The target is ferrous iron transporter A from Pantoea.

Target sequence: MLIKPGSQWRITGFRSDLSELFRRKLLSLGFVPGAVIDIVRFAPLGDPAEVRLSHSSYALRKAELAMLRLEAVDGGEQA

Starting minibinder sequence: SLSPDQLAEEKSGARILKNFILEIRDDPKLSKAEKLKILGLIRKIVKENPISEEGRQELLSFLDEITKEVKAQN

A model of the two together, with the target as the first chain:
Amino acid sequence: MLIKPGSQWRITGFRSDLSELFRRKLLSLGFVPGAVIDIVRFAPLGDPAEVRLSHSSYALRKAELAMLRLEAVDGGEQA
Amino acid sequence: SLSPDQLAEEKSGARILKNFILEIRDDPKLSKAEKLKILGLIRKIVKENPISEEGRQELLSFLDEITKEVKAQN
């Protein structure tokens, strides 16, 4: 599925080739399987992405974002 | 209190997190110390996440159980 600005996703896991160092970084920021993230925007060249988790925003490069296994969340645009 | 849709979403997230916790427990490439470190990070997230009190207690109880199992590994 193509990840678009304004979309909401649930983290279902990490890719198996994710480095231990990067996994710990993501976990320390709160990017854990089960958590929901919002894709806010991509920079003009498509990298990095602004990703919102809870009430904080983070800049993730596409390579970093690609290490998250994601599924779409229904109705994430309501409110 | 949560709407039925919000409760269903919370339960889905909890199930996914429990599966991940089990994967950490069983990962043959992680040392006992590394597993405990990751479980500790997850515990902090569960304590700080805006979820229902019932959901929080369920996840913390599960984490306690799995942490005990990891500590008992060779």
């Amino acid at each position: 599925m193509l990840i678009k600005p304004g979309s909401q996703w649930r983290i279902t896991g990490f890719r198996s080739d994710l480095s231990e160092l990067f996994r710990r970084k993501l976990l320390s920021l709160g990017f854990v399987p089960g958590a929901v993230i919002d894709i806010v925007r991509f920079a003009p060249l498509g990298d990095p992405a602004e990703v919102r988790l809870s009430h904080s925003s983070y800049a993730l490069r596409k390579a970093e974002l690609a290490m998250l296994r994601l599924e779409a969340v229904d109705g994430g645009e309501q409110a | 209190s949560l709407s039925p849709d919000q409760l269903a979403e919370e339960k889905s997230g909890a199930r996914i997190l429990k599966n991940f916790i089990l994967e950490i427990r069983d990962d043959p490439k992680l040392s006992k110390a590394e597993k405990l470190k990751i479980l500790g990070l997850i515990r902090k997230i569960v304590k700080e996440n805006p979820i229902s009190e019932e959901g929080r207690q369920e996840l913390l109880s599960f984490l306690d159980e799995i942490t005990k199992e990891v500590k008992a590994q060779n």

All structures and outcomes described here are computed predictions, and none has been measured.

## Candidate 1

Does mutating binder Ile16 to Thr raise or lower predicted affinity relative to the starting design?

Result: Predicted affinity falls, so the starting design stays. Ile16, in helix 1, rests against target Arg10, Thr12, Pro33 and Gly34. With Thr the binder cannot be placed reliably, suggesting that a smaller, more polar side chain covers this patch poorly.

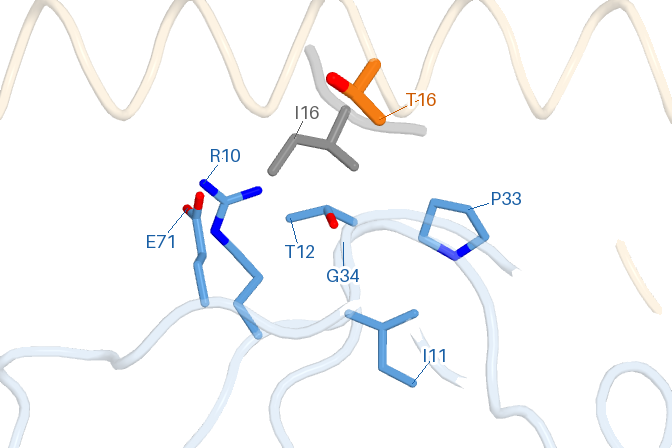
Binder Ile16 (gray) to Thr (orange), with target residues including Arg10, Thr12, Pro33 and Gly34 in blue. Each close-up shows one of several predicted models, with close polar atoms joined by dashes; the text counts only contacts that most of the models share.

## Candidate 2

Does mutating binder Asn49 to Met sacrifice predicted binding strength?

Result: No, predicted strength improves, and Met49 is carried forward. Neither side chain at this loop position keeps a contact with the target. Binder Glu9 gains a backbone hydrogen bond to target Arg10, so the benefit may be indirect.

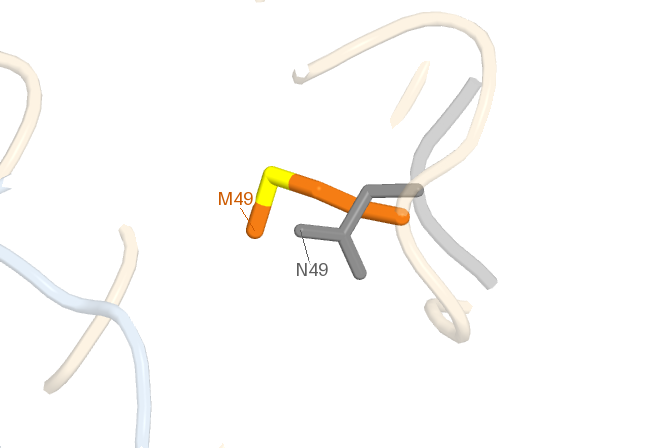
Binder Asn49 to Met, with no target residue near enough to draw.

## Candidate 3

How does the candidate with binder Phe20 to Asp fare against the best design so far?

Result: It is predicted to fare far worse, and Phe20 stays. This helix 1 ring lies against target Phe14, Leu27, Val32 and Pro33. Asp leaves the binding mode uncertain, probably because it removes the ring and brings a charge to a hydrophobic patch.

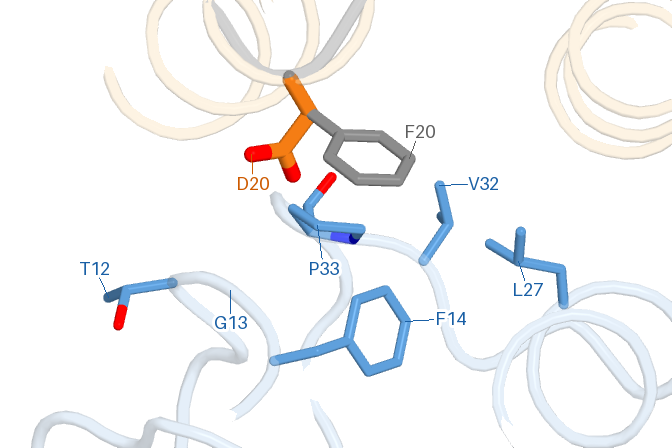
Binder Phe20 to Asp, overlaid on the earlier design's pose, with target Phe14, Leu27, Val32 and Pro33.

## Candidate 4

Is mutating binder Phe20 to Trp favourable or unfavourable for predicted binding?

Result: Unfavourable in the model, so Phe20 is kept. No dependable complex emerges with Trp. Although also aromatic, it may be too bulky for the space Phe fills between target Phe14, Leu27 and Pro33.

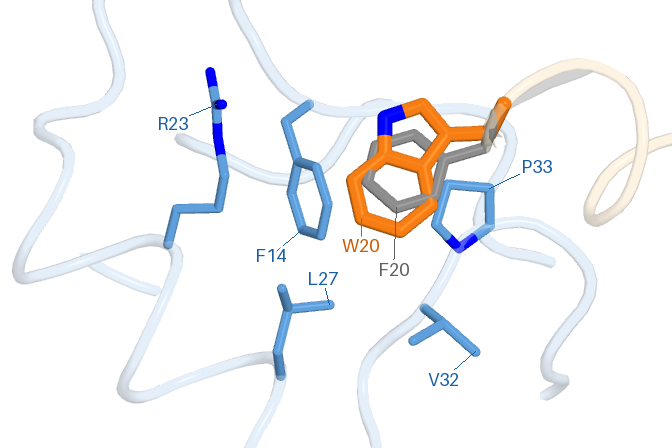
Binder Phe20 to Trp, with target Phe14, Arg23, Leu27, Val32 and Pro33.

## Candidate 5

What does mutating binder Ile42 to Lys do to complex formation?

Result: Complex formation is predicted to be strongly disfavoured, and Ile42 stays. This helix 2 residue only grazes target Val32, yet Lys leaves the binder without a reliable placement. So slight a contact hardly explains the loss; perhaps Ile42 supports the binder's own hydrophobic packing, where a charge would be costly.

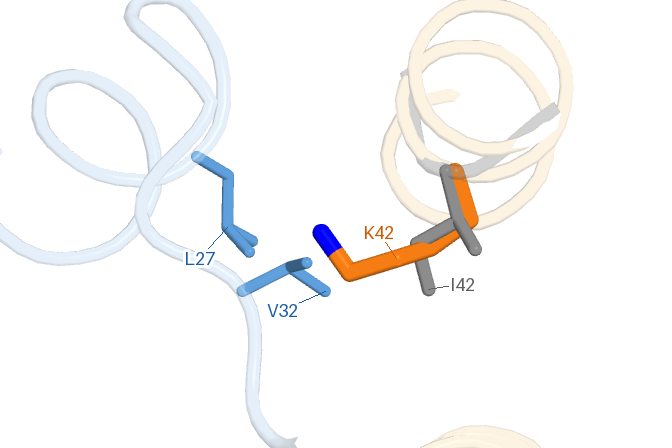
Binder Ile42 to Lys, overlaid on the earlier design's pose, with target Leu27 and Val32.

## Candidate 6

Does mutating binder Gly13 to Ala improve predicted binding, or is it a liability?

Result: It is a predicted liability and is dropped. Gly13, in helix 1, lightly brushes target Arg10 and Gly34, and with Ala the docking becomes uncertain. Ala usually suits helices, but its methyl group may lack room here.

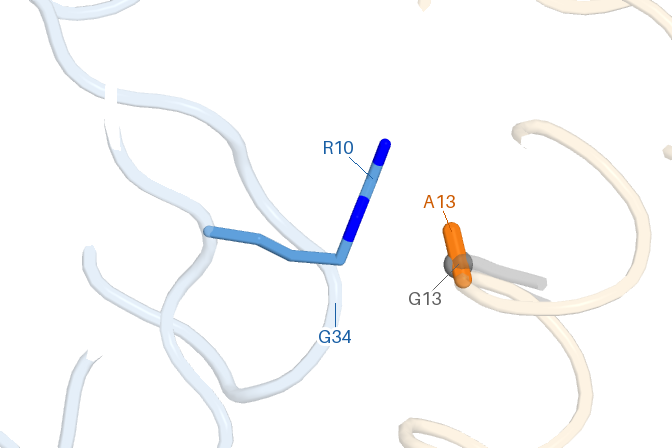
Binder Gly13 to Ala, with target Arg10 and Gly34.

## Candidate 7

Does the best design so far gain or lose predicted affinity on mutating its Leu30 to Arg?

Result: It loses predicted affinity, so Leu30 remains. This loop residue leans on target Glu20. Arg forms a salt bridge with that glutamate but also approaches target Arg23, and the repulsion, along with lost packing, may outweigh the new pairing.

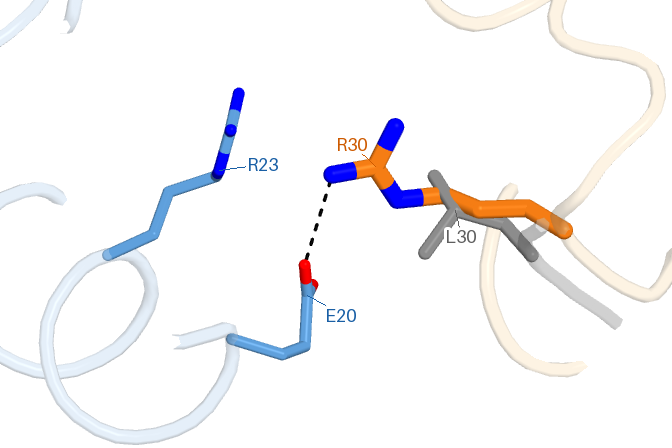
Binder Leu30 to Arg, with target Glu20 and Arg23.

## Candidate 8

Does mutating binder Ser12 to Arg cost predicted binding strength?

Result: No, predicted strength improves greatly, and Arg12 is carried forward with Met49. Ser12, in helix 1, has no lasting target contact, whereas the longer Arg reaches target Glu71 to form a salt bridge. That attraction appears to outweigh the nearby positive charge of target Arg10.

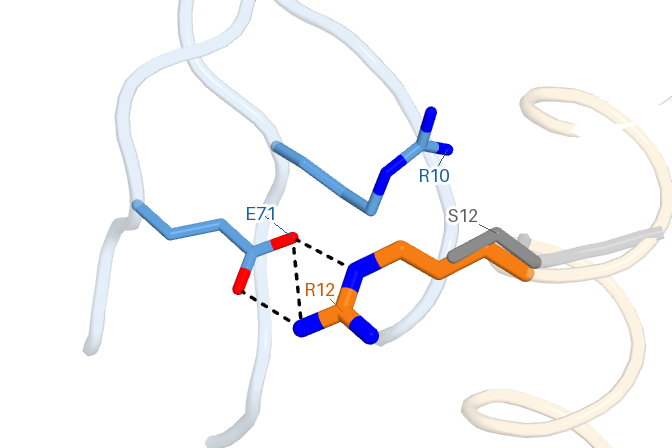
Binder Ser12 to Arg, with target Arg10 and Glu71.

## Candidate 9

How does the candidate with binder Phe20 to Met compare with the best design so far?

Result: It is predicted to fare far worse, and Phe20 is retained. Phe sits against target Phe14, Leu27, Val32 and Pro33, while Met yields no trustworthy arrangement. Taken with Asp and Trp, this suggests the patch needs the size and shape of Phe as well as its hydrophobicity.

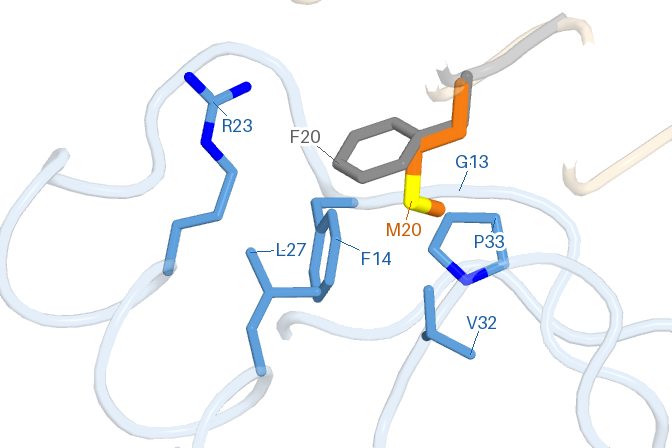
Binder Phe20 to Met, overlaid on the earlier design's pose, with target Phe14, Leu27, Val32 and Pro33.

## Candidate 10

Would you expect mutating binder Ile45 to Ala to be favourable or unfavourable for binding?

Result: It is predicted to be favourable, and Ala45 is carried forward. In helix 2, Ile45 contacts target Gly30 and Val32; Ala keeps only Val32. Meanwhile binder Leu17 gains packing against target Val32 and Pro33, binder Ile38 regains its starting contact with target Leu27, and binder Phe20 loses target Val32. The smaller side chain may let the helices settle more snugly.

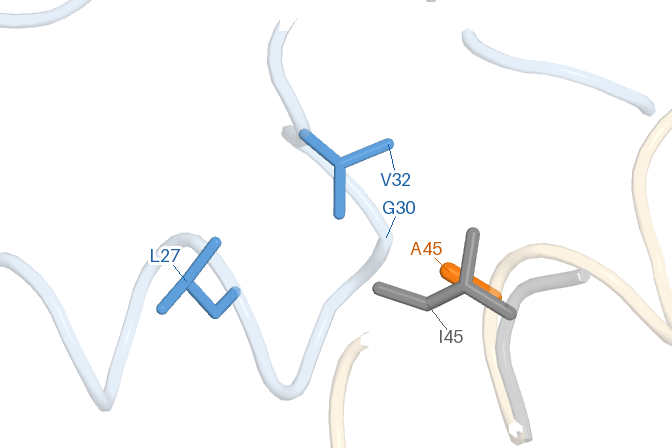
Binder Ile45 to Ala, with target Leu27, Gly30 and Val32.

## Candidate 11

How does mutating binder Glu48 to Gln affect complex formation?

Result: It is predicted to leave complex formation about the same, so Glu48 stays. Both side chains at this helix 2 position only skim target Ser54, so the charge seems to matter little.

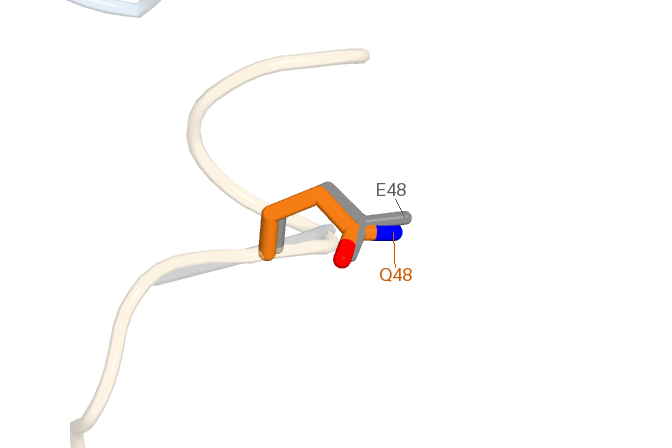
Binder Glu48 to Gln, with no target residue close enough to show.

## Candidate 12

Is mutating binder Lys37 to Gln an improvement or a liability for predicted binding?

Result: Neither; it is computed to be about neutral, and Lys37 stays. In helix 2, Lys37 lies alongside target Arg24. Gln trades that packing for a hydrogen bond to the same arginine, apparently an even exchange.

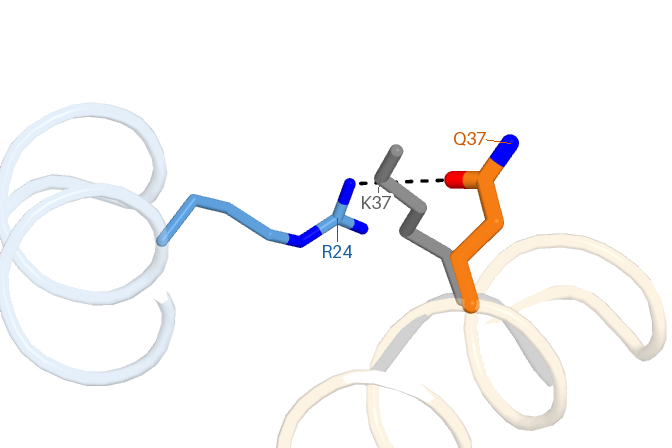
Binder Lys37 to Gln, with target Arg24.

## Candidate 13

Is predicted affinity gained or lost on mutating binder Asp5 to Leu?

Result: Neither; predicted affinity hardly moves, and Asp5 is kept. Early in helix 1, Asp5 just reaches target Glu77, while Leu rests on target Gly75. Both partners lie near the target's C-terminus, which may be too mobile to reward packing.

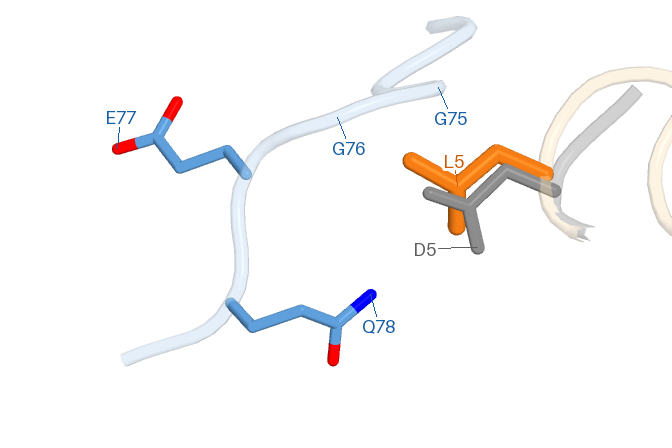
Binder Asp5 to Leu, with target Gly75, Gly76, Glu77 and Gln78.

## Candidate 14

Does mutating binder Glu48 to Ser sacrifice predicted binding strength?

Result: No, predicted strength is roughly preserved, and Glu48 remains. Ser keeps the same glancing contact with target Ser54, suggesting that length matters as little as charge here.

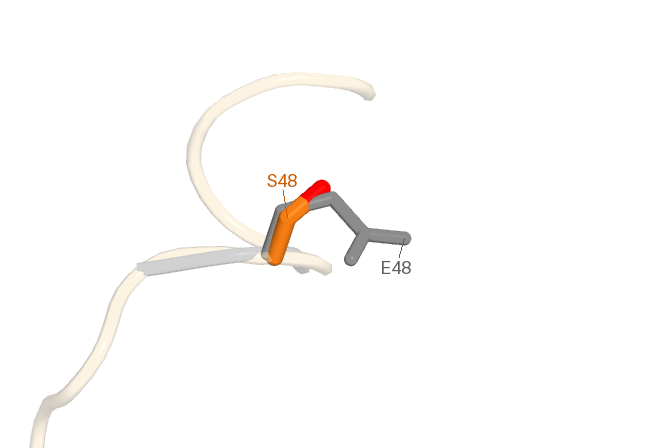
Binder Glu48 to Ser, with no target residue within drawing range.

## Candidate 15

How does the candidate with binder Lys37 to Glu fare beside the best design so far?

Result: It is predicted to fare about equally and is not adopted. A salt bridge replaces the packing against target Arg24, while binder Glu9 comes near the like-charged target Asp74. These effects may cancel, or the bridge may simply be worth little.

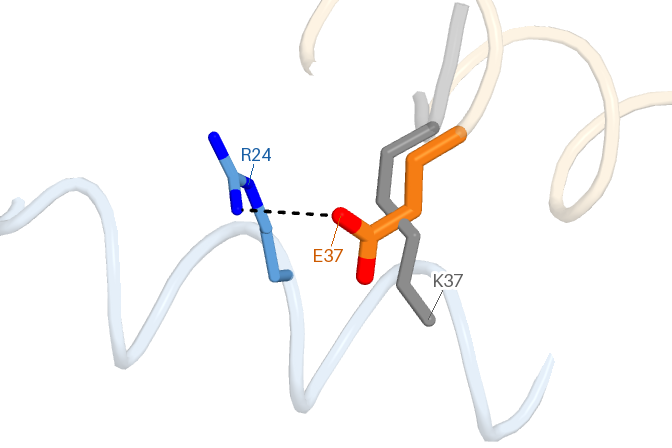
Binder Lys37 to Glu, with target Arg24.

## Candidate 16

Is mutating binder Asp5 to Glu favourable or unfavourable for predicted binding?

Result: Neither; it looks neutral in the model, so Asp5 stays. Glu loses the faint contact with target Glu77 and finds no regular partner, which suggests that contact contributes little.

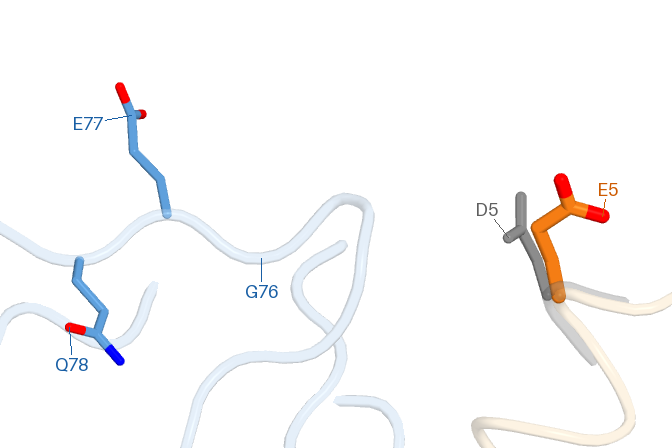
Binder Asp5 to Glu, with target Gly76, Glu77 and Gln78.

## Candidate 17

What do you predict for complex formation on mutating binder Lys37 to Arg?

Result: It is predicted to be largely unaffected, and Lys37 is kept. Arg still lies against target Arg24 despite their like charges. With Lys, Gln, Glu and Arg all comparable, this position seems insensitive to charge.

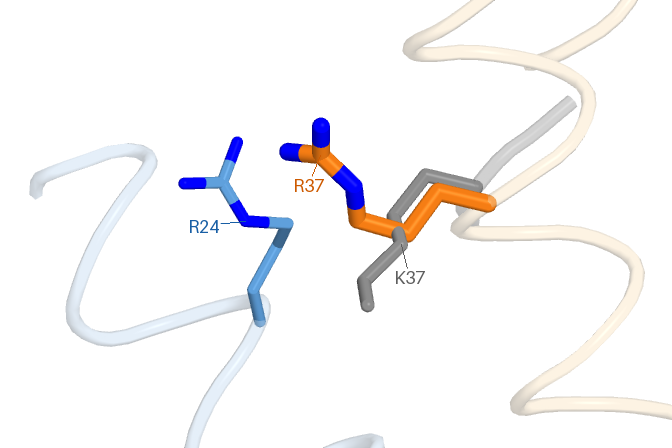
Binder Lys37 to Arg, with target Arg24.

## What the target wants

The best design overall carries Ser12 to Arg, Ile45 to Ala and Asn49 to Met. It is predicted to bind far better than the start, with a confidently modelled interface.

Final sequence: SLSPDQLAEEKRGARILKNFILEIRDDPKLSKAEKLKILGLIRKAVKEMPISEEGRQELLSFLDEITKEVKAQN

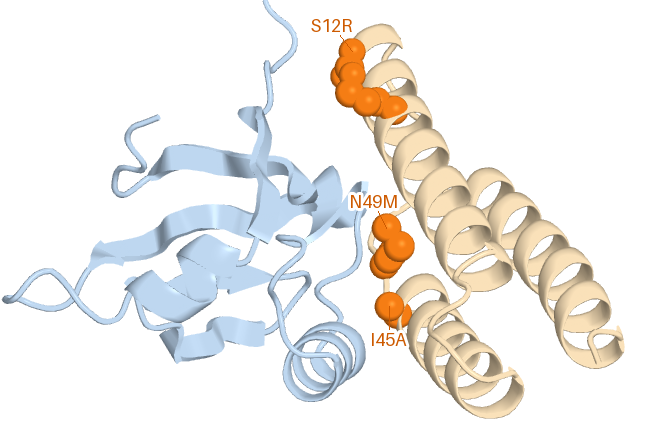
The final complex, with the target pale blue, the binder pale orange and binder Arg12, Ala45 and Met49 as orange spheres.

The predictions favour a hydrophobic centre: binder Phe20 against target Phe14, Leu27 and Pro33, and binder Ile16 against target Arg10, Thr12, Pro33 and Gly34. Binder Leu17, Ile38, Leu41 and a small Ala45 extend this packing around target Leu27 and Val32.

Among polar contacts, they favour Arg at binder position 12, whose salt bridge to target Glu71 appears when it is introduced but is not among the final model's main contacts. In that model binder Glu9 holds target Arg10 through a salt bridge and a backbone hydrogen bond. Met is preferred to Asn at binder position 49, perhaps indirectly, while positions 5, 37 and 48 tolerate every substitution tried without gaining.

On the binder, the predictions argue against replacing Phe20, making Ile16 smaller and polar, enlarging Gly13, or putting a positive charge at position 30 or 42.